Changing a nanobody against a bacterial HPt domain

The target is an HPt (histidine-containing phosphotransfer) domain-containing protein from Bacillota.

Target sequence: MGLIENVFFLDTEAGLAYCGDDEELYGEILEEYVEANHLEKLEKLFVEKNWPDYQINIHAVKSSSKTIGAFELYEHAMALERACKDSDTEYILLNHADVMEEYRHMVSNIKEALSED

Starting nanobody, numbered sequentially along the chain: QVQLVESGGGLVQAGGSLRLSCAASGRTILIDATGWFRQAPGKEREFVAVVYWFEGDTDYAHSVKGRFTISRDNAKNTVYLQMNSLKPEDTAVYYCAVLSIFDGSYEWDYWGQGTQVTVSS

This is the structural model for those sequences.
């Protein structure tokens, strides 16, 4: 079973387009997505209420998620990034947990898909 | 994984203009943001301008705002810095740098070799 079939939860057409339709490169980008996992750092920064560093880390989640075709997570990360820029800490406090759970599942699902290829 | 080459530097009179180019090659899919920095002799490197890949947002150091414009040409993987109304204090080696889509730190991942800008009075 091919990698593309294993990552059915991604918009792989978009992800491949960003990679110039290079499936090997797309796979490498997915591996880096899993390795670069910002979840632990974001949880720590949330507890510390360090919004400047949180903004930088959630920006990385936003950009990398769009690149691989994870558009729902991209949109949710973008909303958290915007909240940081607008100093809307109430939005961050309300939505952080749900977005982190979504991110955790995304990383886990990609990791599983890569191991089956 | 990303190689950057600056060009366009040179000697110019105060009040003049220059356009710098930063050409990227290699794994350019990694690029989230491209920034310009400068370092004058005996001084620490300082931020000048940045442009972000997906949203196209830009930001500038206060000292250059209104005089410098950062722009990009995605088809050529090239970012430009248009420098107008140049002053002697703009004299420096100008570097471009790239921030990776995966980087969650303040440190820029890839740097060019630099191009000299000299503004004579």
């Amino acid at each position: 079973m091919g990698l593309i079939e294993n990552v059915f939860f991604l918009d792989t057409e978009a992800g491949l387009a960003y990679c110039g339709d290079d499936e090997e490169l797309y796979g490498e980008i997915l591996e880096e997505y899993v390795e670069a996992n910002h979840l632990e750092k974001l949880e720590k920064l949330f507890v510390e209420k360090n919004w400047p560093d949180y903004q930088i880390n959630i920006h990385a989640v936003k950009s990398s998620s769009k690149t691989i075709g994870a558009f729902e997570l991209y949109e949710h990360a973008m909303a958290l990034e915007r909240a940081c820029k607008d100093s809307d800490t109430e939005y961050i406090l309300l939505n952080h947990a749900d977005v982190m759970e979504e991110y955790r599942h995304m990383v886990s699902n990609i990791k599983e898909a890569l191991s089956e290829d | 994984q990303v190689q950057l080459v600056e060009s366009g530097g040179g000697l110019v009179q105060a009040g003049g203009s220059l356009r710098l180019s930063c050409a990227a090659s290699g794994r350019t899919i990694l690029i989230d943001a491209t920034g310009w920095f400068r370092q004058a002799p005996g001084k620490e490197r300082e931020f000048v301008a940045v442009v972000y890949w997906f949203e196209g947002d830009t930001d500038y150091a206060h000292s250059v705002k209104g005089r410098f414009t950062i722009s990009r040409d995605n088809a050529k993987n090239t970012v430009y810095l248009q420098m107008n109304s140049l002053k002697p204090e703009d004299t420096a080696v100008y570097y471009c740098a790239v921030l990776s889509i995966f980087d969650g730190s303040y440190e820029w991942d890839y740097w060019g070799q630099g191009t000299q800008v000299t503004v004579s009075s």

All structures and binding outcomes here are computed predictions, and none has been measured.

The first mutant combines R27P, F102L and S105N. In the starting nanobody, our initial incumbent, R27 in CDR1 forms a salt bridge with target E32. In CDR3, F102 rests against target E32, Y33, A36 and S64 while its backbone hydrogen-bonds to H38, and S105 grazes target I56. The mutant is predicted to bind far more weakly and cannot be placed reliably. Losing both a charge pair and a well-surrounded aromatic ring is a plausible cause.

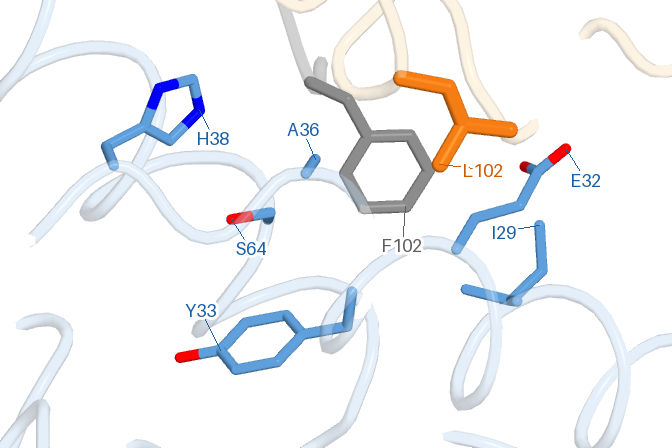
F102L laid onto the earlier pose near target E32, Y33, A36 and S64, with the old side chain gray, the new one orange and target residues blue. Only one of the repeated predictions is pictured each time, with dashes for its possible hydrogen bonds; a bond that most other predictions lack is treated as absent in the text.

I101W replaces a CDR3 isoleucine that lies against target S63 and T67. This change is predicted to impair binding, and the modelled arrangement becomes uncertain. Tryptophan is probably too bulky to sit so close to the target helix.

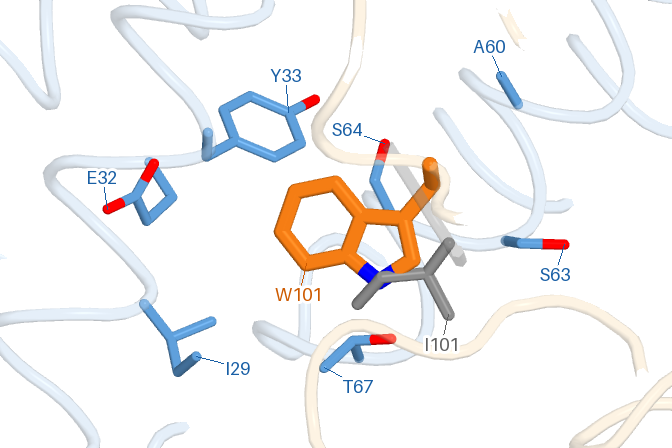
I101W with target S63, S64 and T67.

Next come I29T and S105R. The nanobody's I29, in CDR1, contacts target Y18, C19, I29 and T67, while S105 is peripheral. The result is a predicted loss, with no dependable pose. Threonine's hydroxyl may suit this largely nonpolar patch poorly, though the arginine could also be responsible.

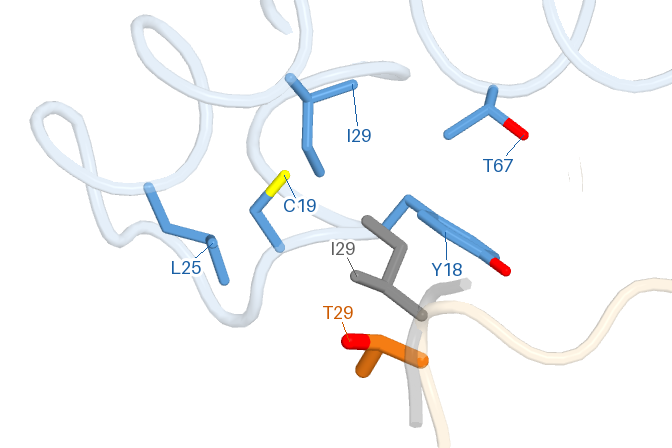
I29T with target Y18, C19, L25, I29 and T67.

G104S adds a side chain to a CDR3 glycine whose backbone hydrogen-bonds to target K41 and N57. Predicted binding is about the same, and the incumbent stays. The serine hydrogen-bonds to target H38 and N57, apparently trading one set of polar contacts for a comparable one.

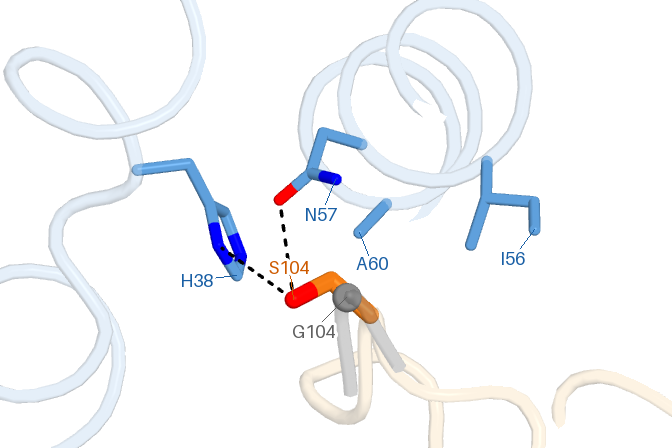
G104S with target H38, I56, N57 and A60.

I29V shortens the nanobody isoleucine that meets target Y18, C19, I29 and T67. This mutant is predicted to bind far more tightly and becomes the incumbent. Valine retains target Y18, C19 and I29, leaves T67 and picks up L25. It has roughly threonine's shape without the hydroxyl, and a compact, wholly nonpolar group seems to settle better into this patch.

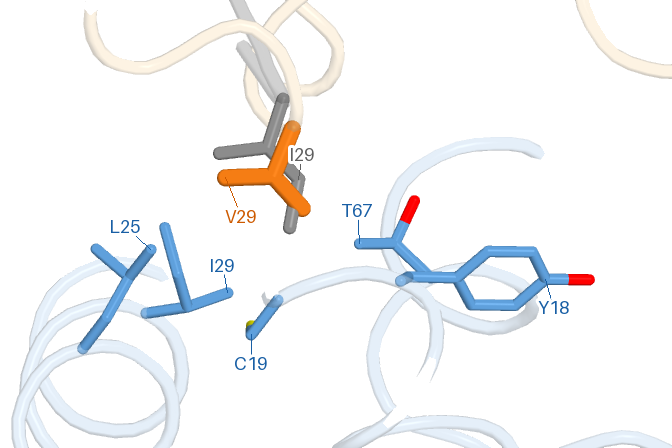
I29V with target Y18, C19, L25, I29 and T67.

The following mutant pairs D32N with F54L. D32 in CDR1 hydrogen-bonds to target H59 and S63 and also leans on H59, while F54 in CDR2 covers target Y18, K66 and T67. The pair is predicted to diminish binding. Asparagine keeps the hydrogen bonds but loses the close fit against H59, and leucine reaches only target S63 and K66. Either the missing charge or the missing ring could matter.

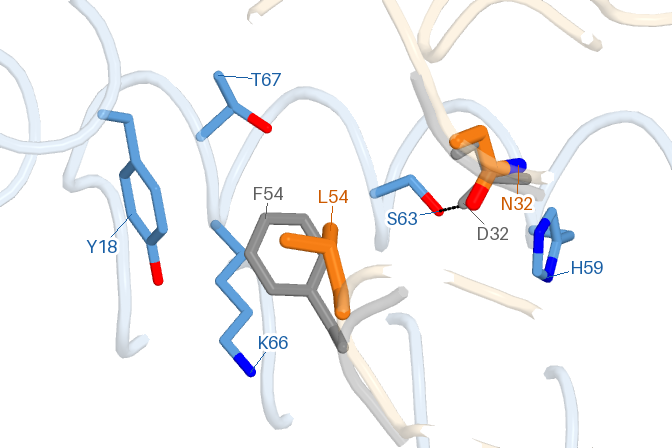
F54L and D32N with target Y18, H59, S63, K66 and T67.

Now consider L30G with Y52F. L30 in CDR1 only brushes target I29 and E32, and Y52 in CDR2 rests on target H59. A large predicted loss follows. G30 makes a backbone hydrogen bond to target Y18, and F52 still meets H59. Elsewhere, the nanobody's D57 gains a salt bridge to target K85 and F102 reaches target I29, but F102 leaves A36, and the backbone bonds from F102 to target H38 and G104 to target N57 disappear. These distant effects suggest a shift of the whole nanobody, perhaps because glycine loosens CDR1.

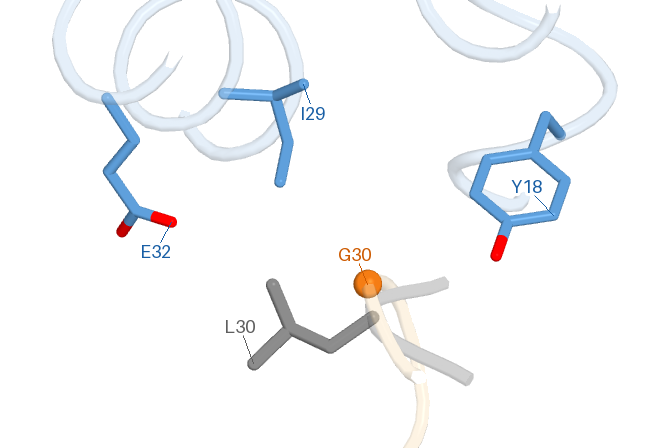
L30G with target Y18, I29 and E32.

D32E, D57T and G104Y arrive together. D32 bonds to target H59 and S63, D57 in CDR2 lightly touches target K85, and the G104 backbone bonds to target N57. The mutant is predicted to bind much more weakly, and its placement is unreliable. A longer acid may overshoot its partners, or tyrosine may crowd the space beside glycine.

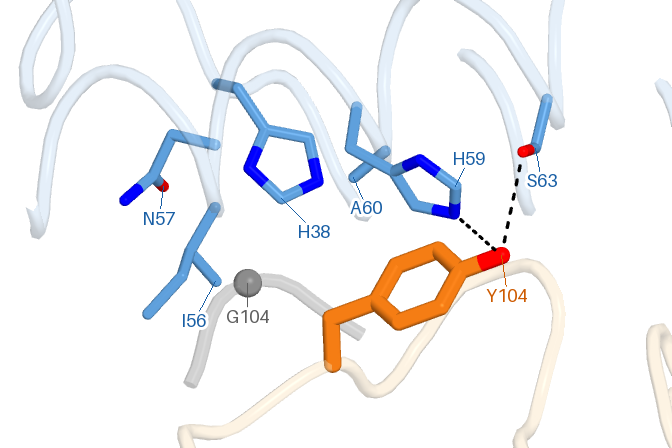
G104Y with target H38, I56, N57, H59, A60 and S63.

G104N and S105L alter the glycine bonded to target N57 and its neighbor at the edge of target I56. They are predicted to impair binding. N104 only skims target H38, K41, I56 and N57, L105 stays marginal, and F102 loses its backbone bond to H38. The larger side chains may push the loop out of hydrogen-bonding position.

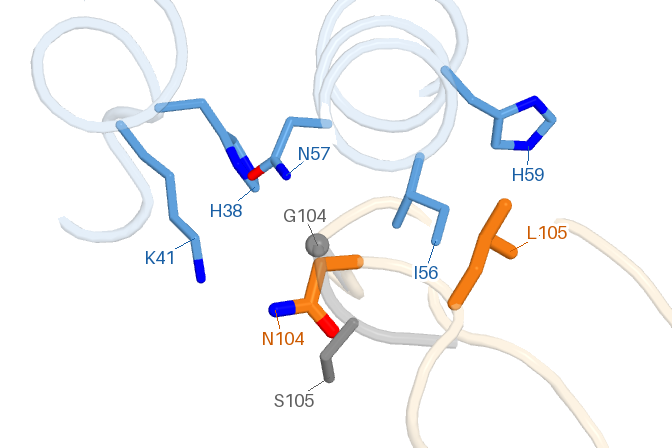
G104N and S105L with target H38, K41, I56, N57 and H59.

The next changes are W53R and Y106P. W53 in CDR2 has no lasting contact with the target, while Y106 in CDR3 sits against target I56. Together they bring a predicted gain, and both pass into the new incumbent. R53 grazes target T67, P106 keeps the I56 contact, and F102 now also reaches target I29. Proline may stiffen CDR3 in a useful shape, but its effect cannot be separated from the arginine's.

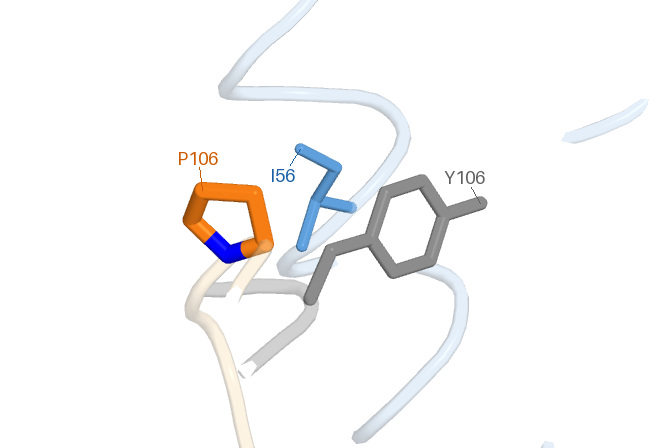
Y106P with target I56.

Y52L, S105I and P106E replace the tyrosine on target H59, the serine near target I56 and the proline against I56. This mutant is predicted to bind more weakly. L52 scarcely reaches H59, I105 remains peripheral, and E106 still meets I56. F102 loses target I29, and G104 loses its bond to target N57. Poorer coverage of H59 and a looser CDR3 are both plausible reasons.

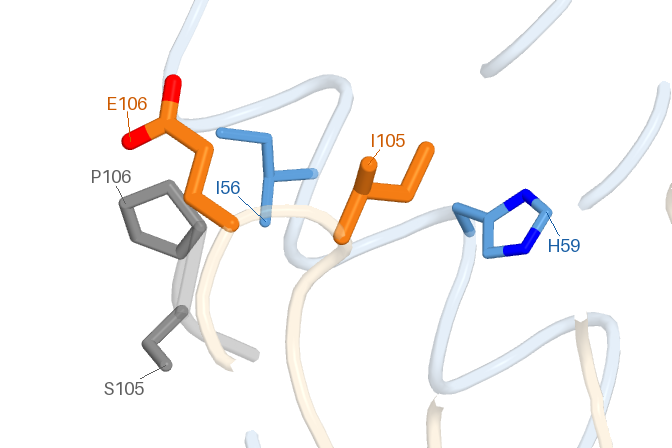
P106E and S105I with target I56 and H59.

In CDR3, S100D changes a residue with no stable target contact, and I101V trims one that now touches target S63, S64 and T67. Predicted binding is essentially unchanged, so neither is kept. D100 makes no stable contact either, and V101 holds S63 and S64 while releasing T67. That last contact may be dispensable.

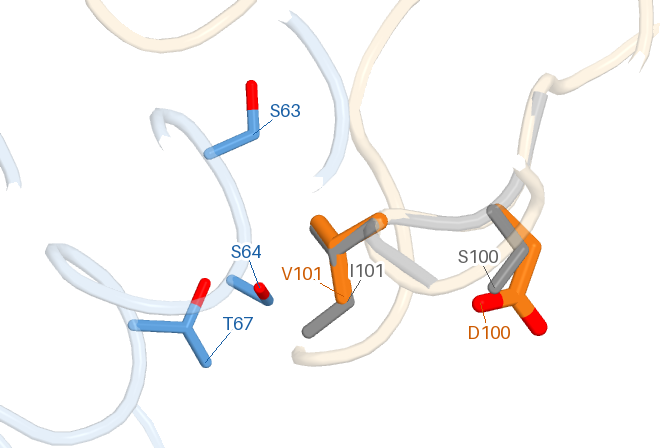
I101V and S100D with target S63, S64 and T67.

Another mutant carries E55D, P106R and D109E. E55 in CDR2 lies along target K62, forms a salt bridge with it and hydrogen-bonds to target Y74. P106 meets target I56, and D109 in CDR3 has no regular partner. There is no appreciable predicted change, and the incumbent stands. D55 retains only the salt bridge, R106 still meets I56, E109 stays free, and F102 loses target I29. The charge pair may be what counts most at position 55, and proline appears replaceable at 106.

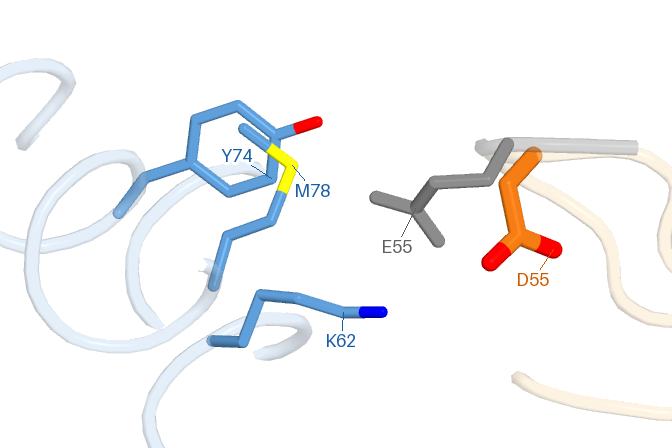
E55D with target K62, Y74 and M78.

R27H and G104Q come next. In the incumbent, R27 forms salt bridges with target E28 and E32, and the G104 backbone bonds to target K41 and N57. The outcome is a predicted loss. H27 instead lies against target L25, while Q104 bonds to the backbone of target A36 and rests on H38. These new contacts probably fail to repay the lost ones, since histidine is shorter than arginine and mostly uncharged.

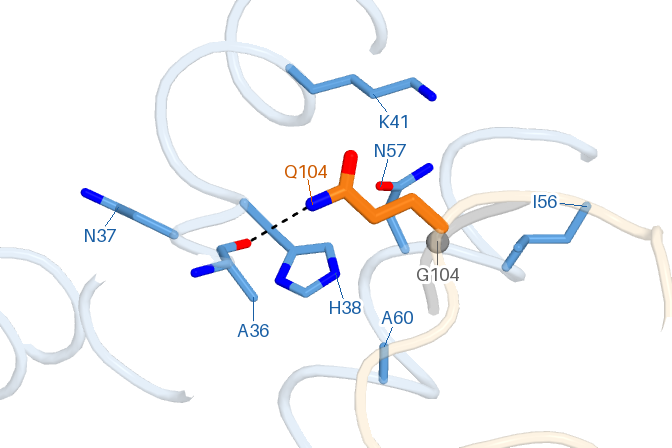
G104Q with target A36, H38, K41 and N57.

I101V returns, this time with L99K and W108F, also in CDR3. I101 touches target S63, S64 and T67, whereas L99 and W108 make no sustained target contact. The combination is predicted to boost binding, and all three changes enter the incumbent. V101 keeps S63 and S64, K99 and F108 remain out of contact, and F54 loses target T67. The contacts do not explain the gain. Since valine with S100D was neutral, the other two changes may help by shaping the loop.

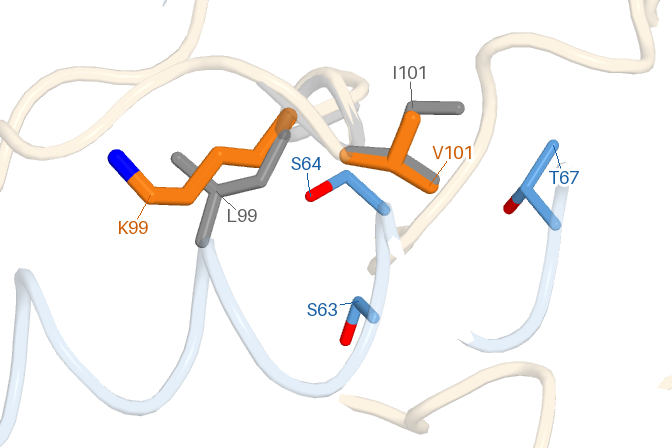
I101V and L99K with target S63, S64 and T67.

Then Y52Q, V101I and F102Y are combined. Y52 rests on target H59, and V101 on target S63 and S64. F102 sits among target I29, E32, Y33, A36 and S64, with its backbone bonded to H38. These changes are predicted to diminish binding. Q52 hydrogen-bonds to H59, I101 regains target T67, and Y102 keeps most of the ring's contacts while bonding to the backbone of target I29. Added hydrogen bonds need not help, because polar groups must give up water to form them. That cost, or the lost ring at 52, may explain the result.

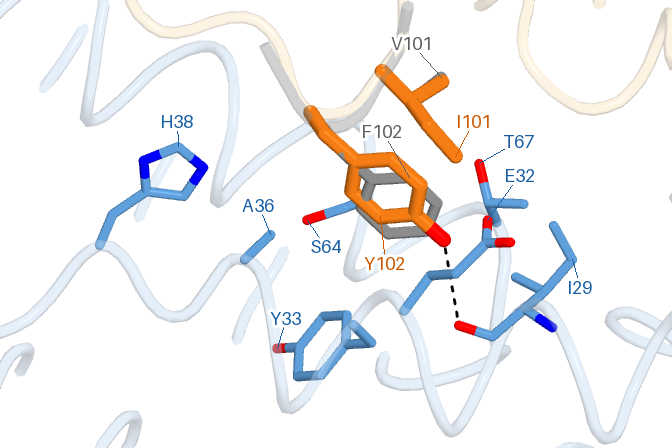
F102Y and V101I with target I29, E32, Y33, A36, S64 and T67.

V29F is paired with D103S. V29 contacts target Y18, L25 and I29, and D103 in CDR3 just brushes target H38 and A60. The mutant is predicted to bind more weakly. F29 keeps target L25 and I29 but loses Y18, S103 stays marginal, and F102 loses target I29. The ring is probably too large for the space valine fills, although removing the aspartate may contribute.

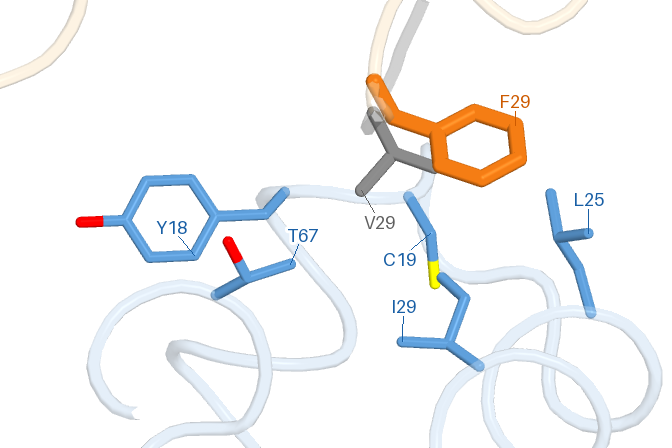
V29F with target Y18, L25 and I29.

The best design overall carries I29V, W53R, L99K, I101V, Y106P and W108F. It is predicted to bind far more tightly than the starting nanobody, and its interface is modelled with confidence.

Final nanobody: QVQLVESGGGLVQAGGSLRLSCAASGRTVLIDATGWFRQAPGKEREFVAVVYRFEGDTDYAHSVKGRFTISRDNAKNTVYLQMNSLKPEDTAVYYCAVKSVFDGSPEFDYWGQGTQVTVSS

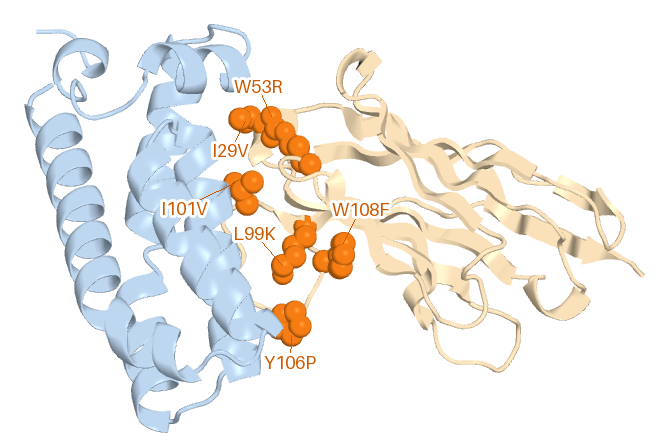
The final complex, with the target pale blue, the nanobody pale orange and side chains that differ from the start as orange spheres.

What does this target want from a binder? The predictions most clearly favor a small nonpolar residue, valine, at nanobody position 29, against target Y18, L25 and I29. At 101 they favor valine or isoleucine over tryptophan beside target S63 and S64. Evidence from combined changes also favors phenylalanine at 102 among target I29, E32, Y33, A36 and S64, tyrosine at 52 on target H59, and phenylalanine at 54 against target Y18, S63 and K66.

Around these, the predictions favor arginine at 27 for target E28 and E32, aspartate at 32 for target H59 and S63, and an acid at 55 for target K62. Glycine or serine suits 104, near target N57, while 106 accepts varied side chains against target I56. The changes to be wary of are extra bulk at 29, 101 or 104, polar groups on the nonpolar contacts, and anything that pulls the CDR3 backbone away from target H38 and N57.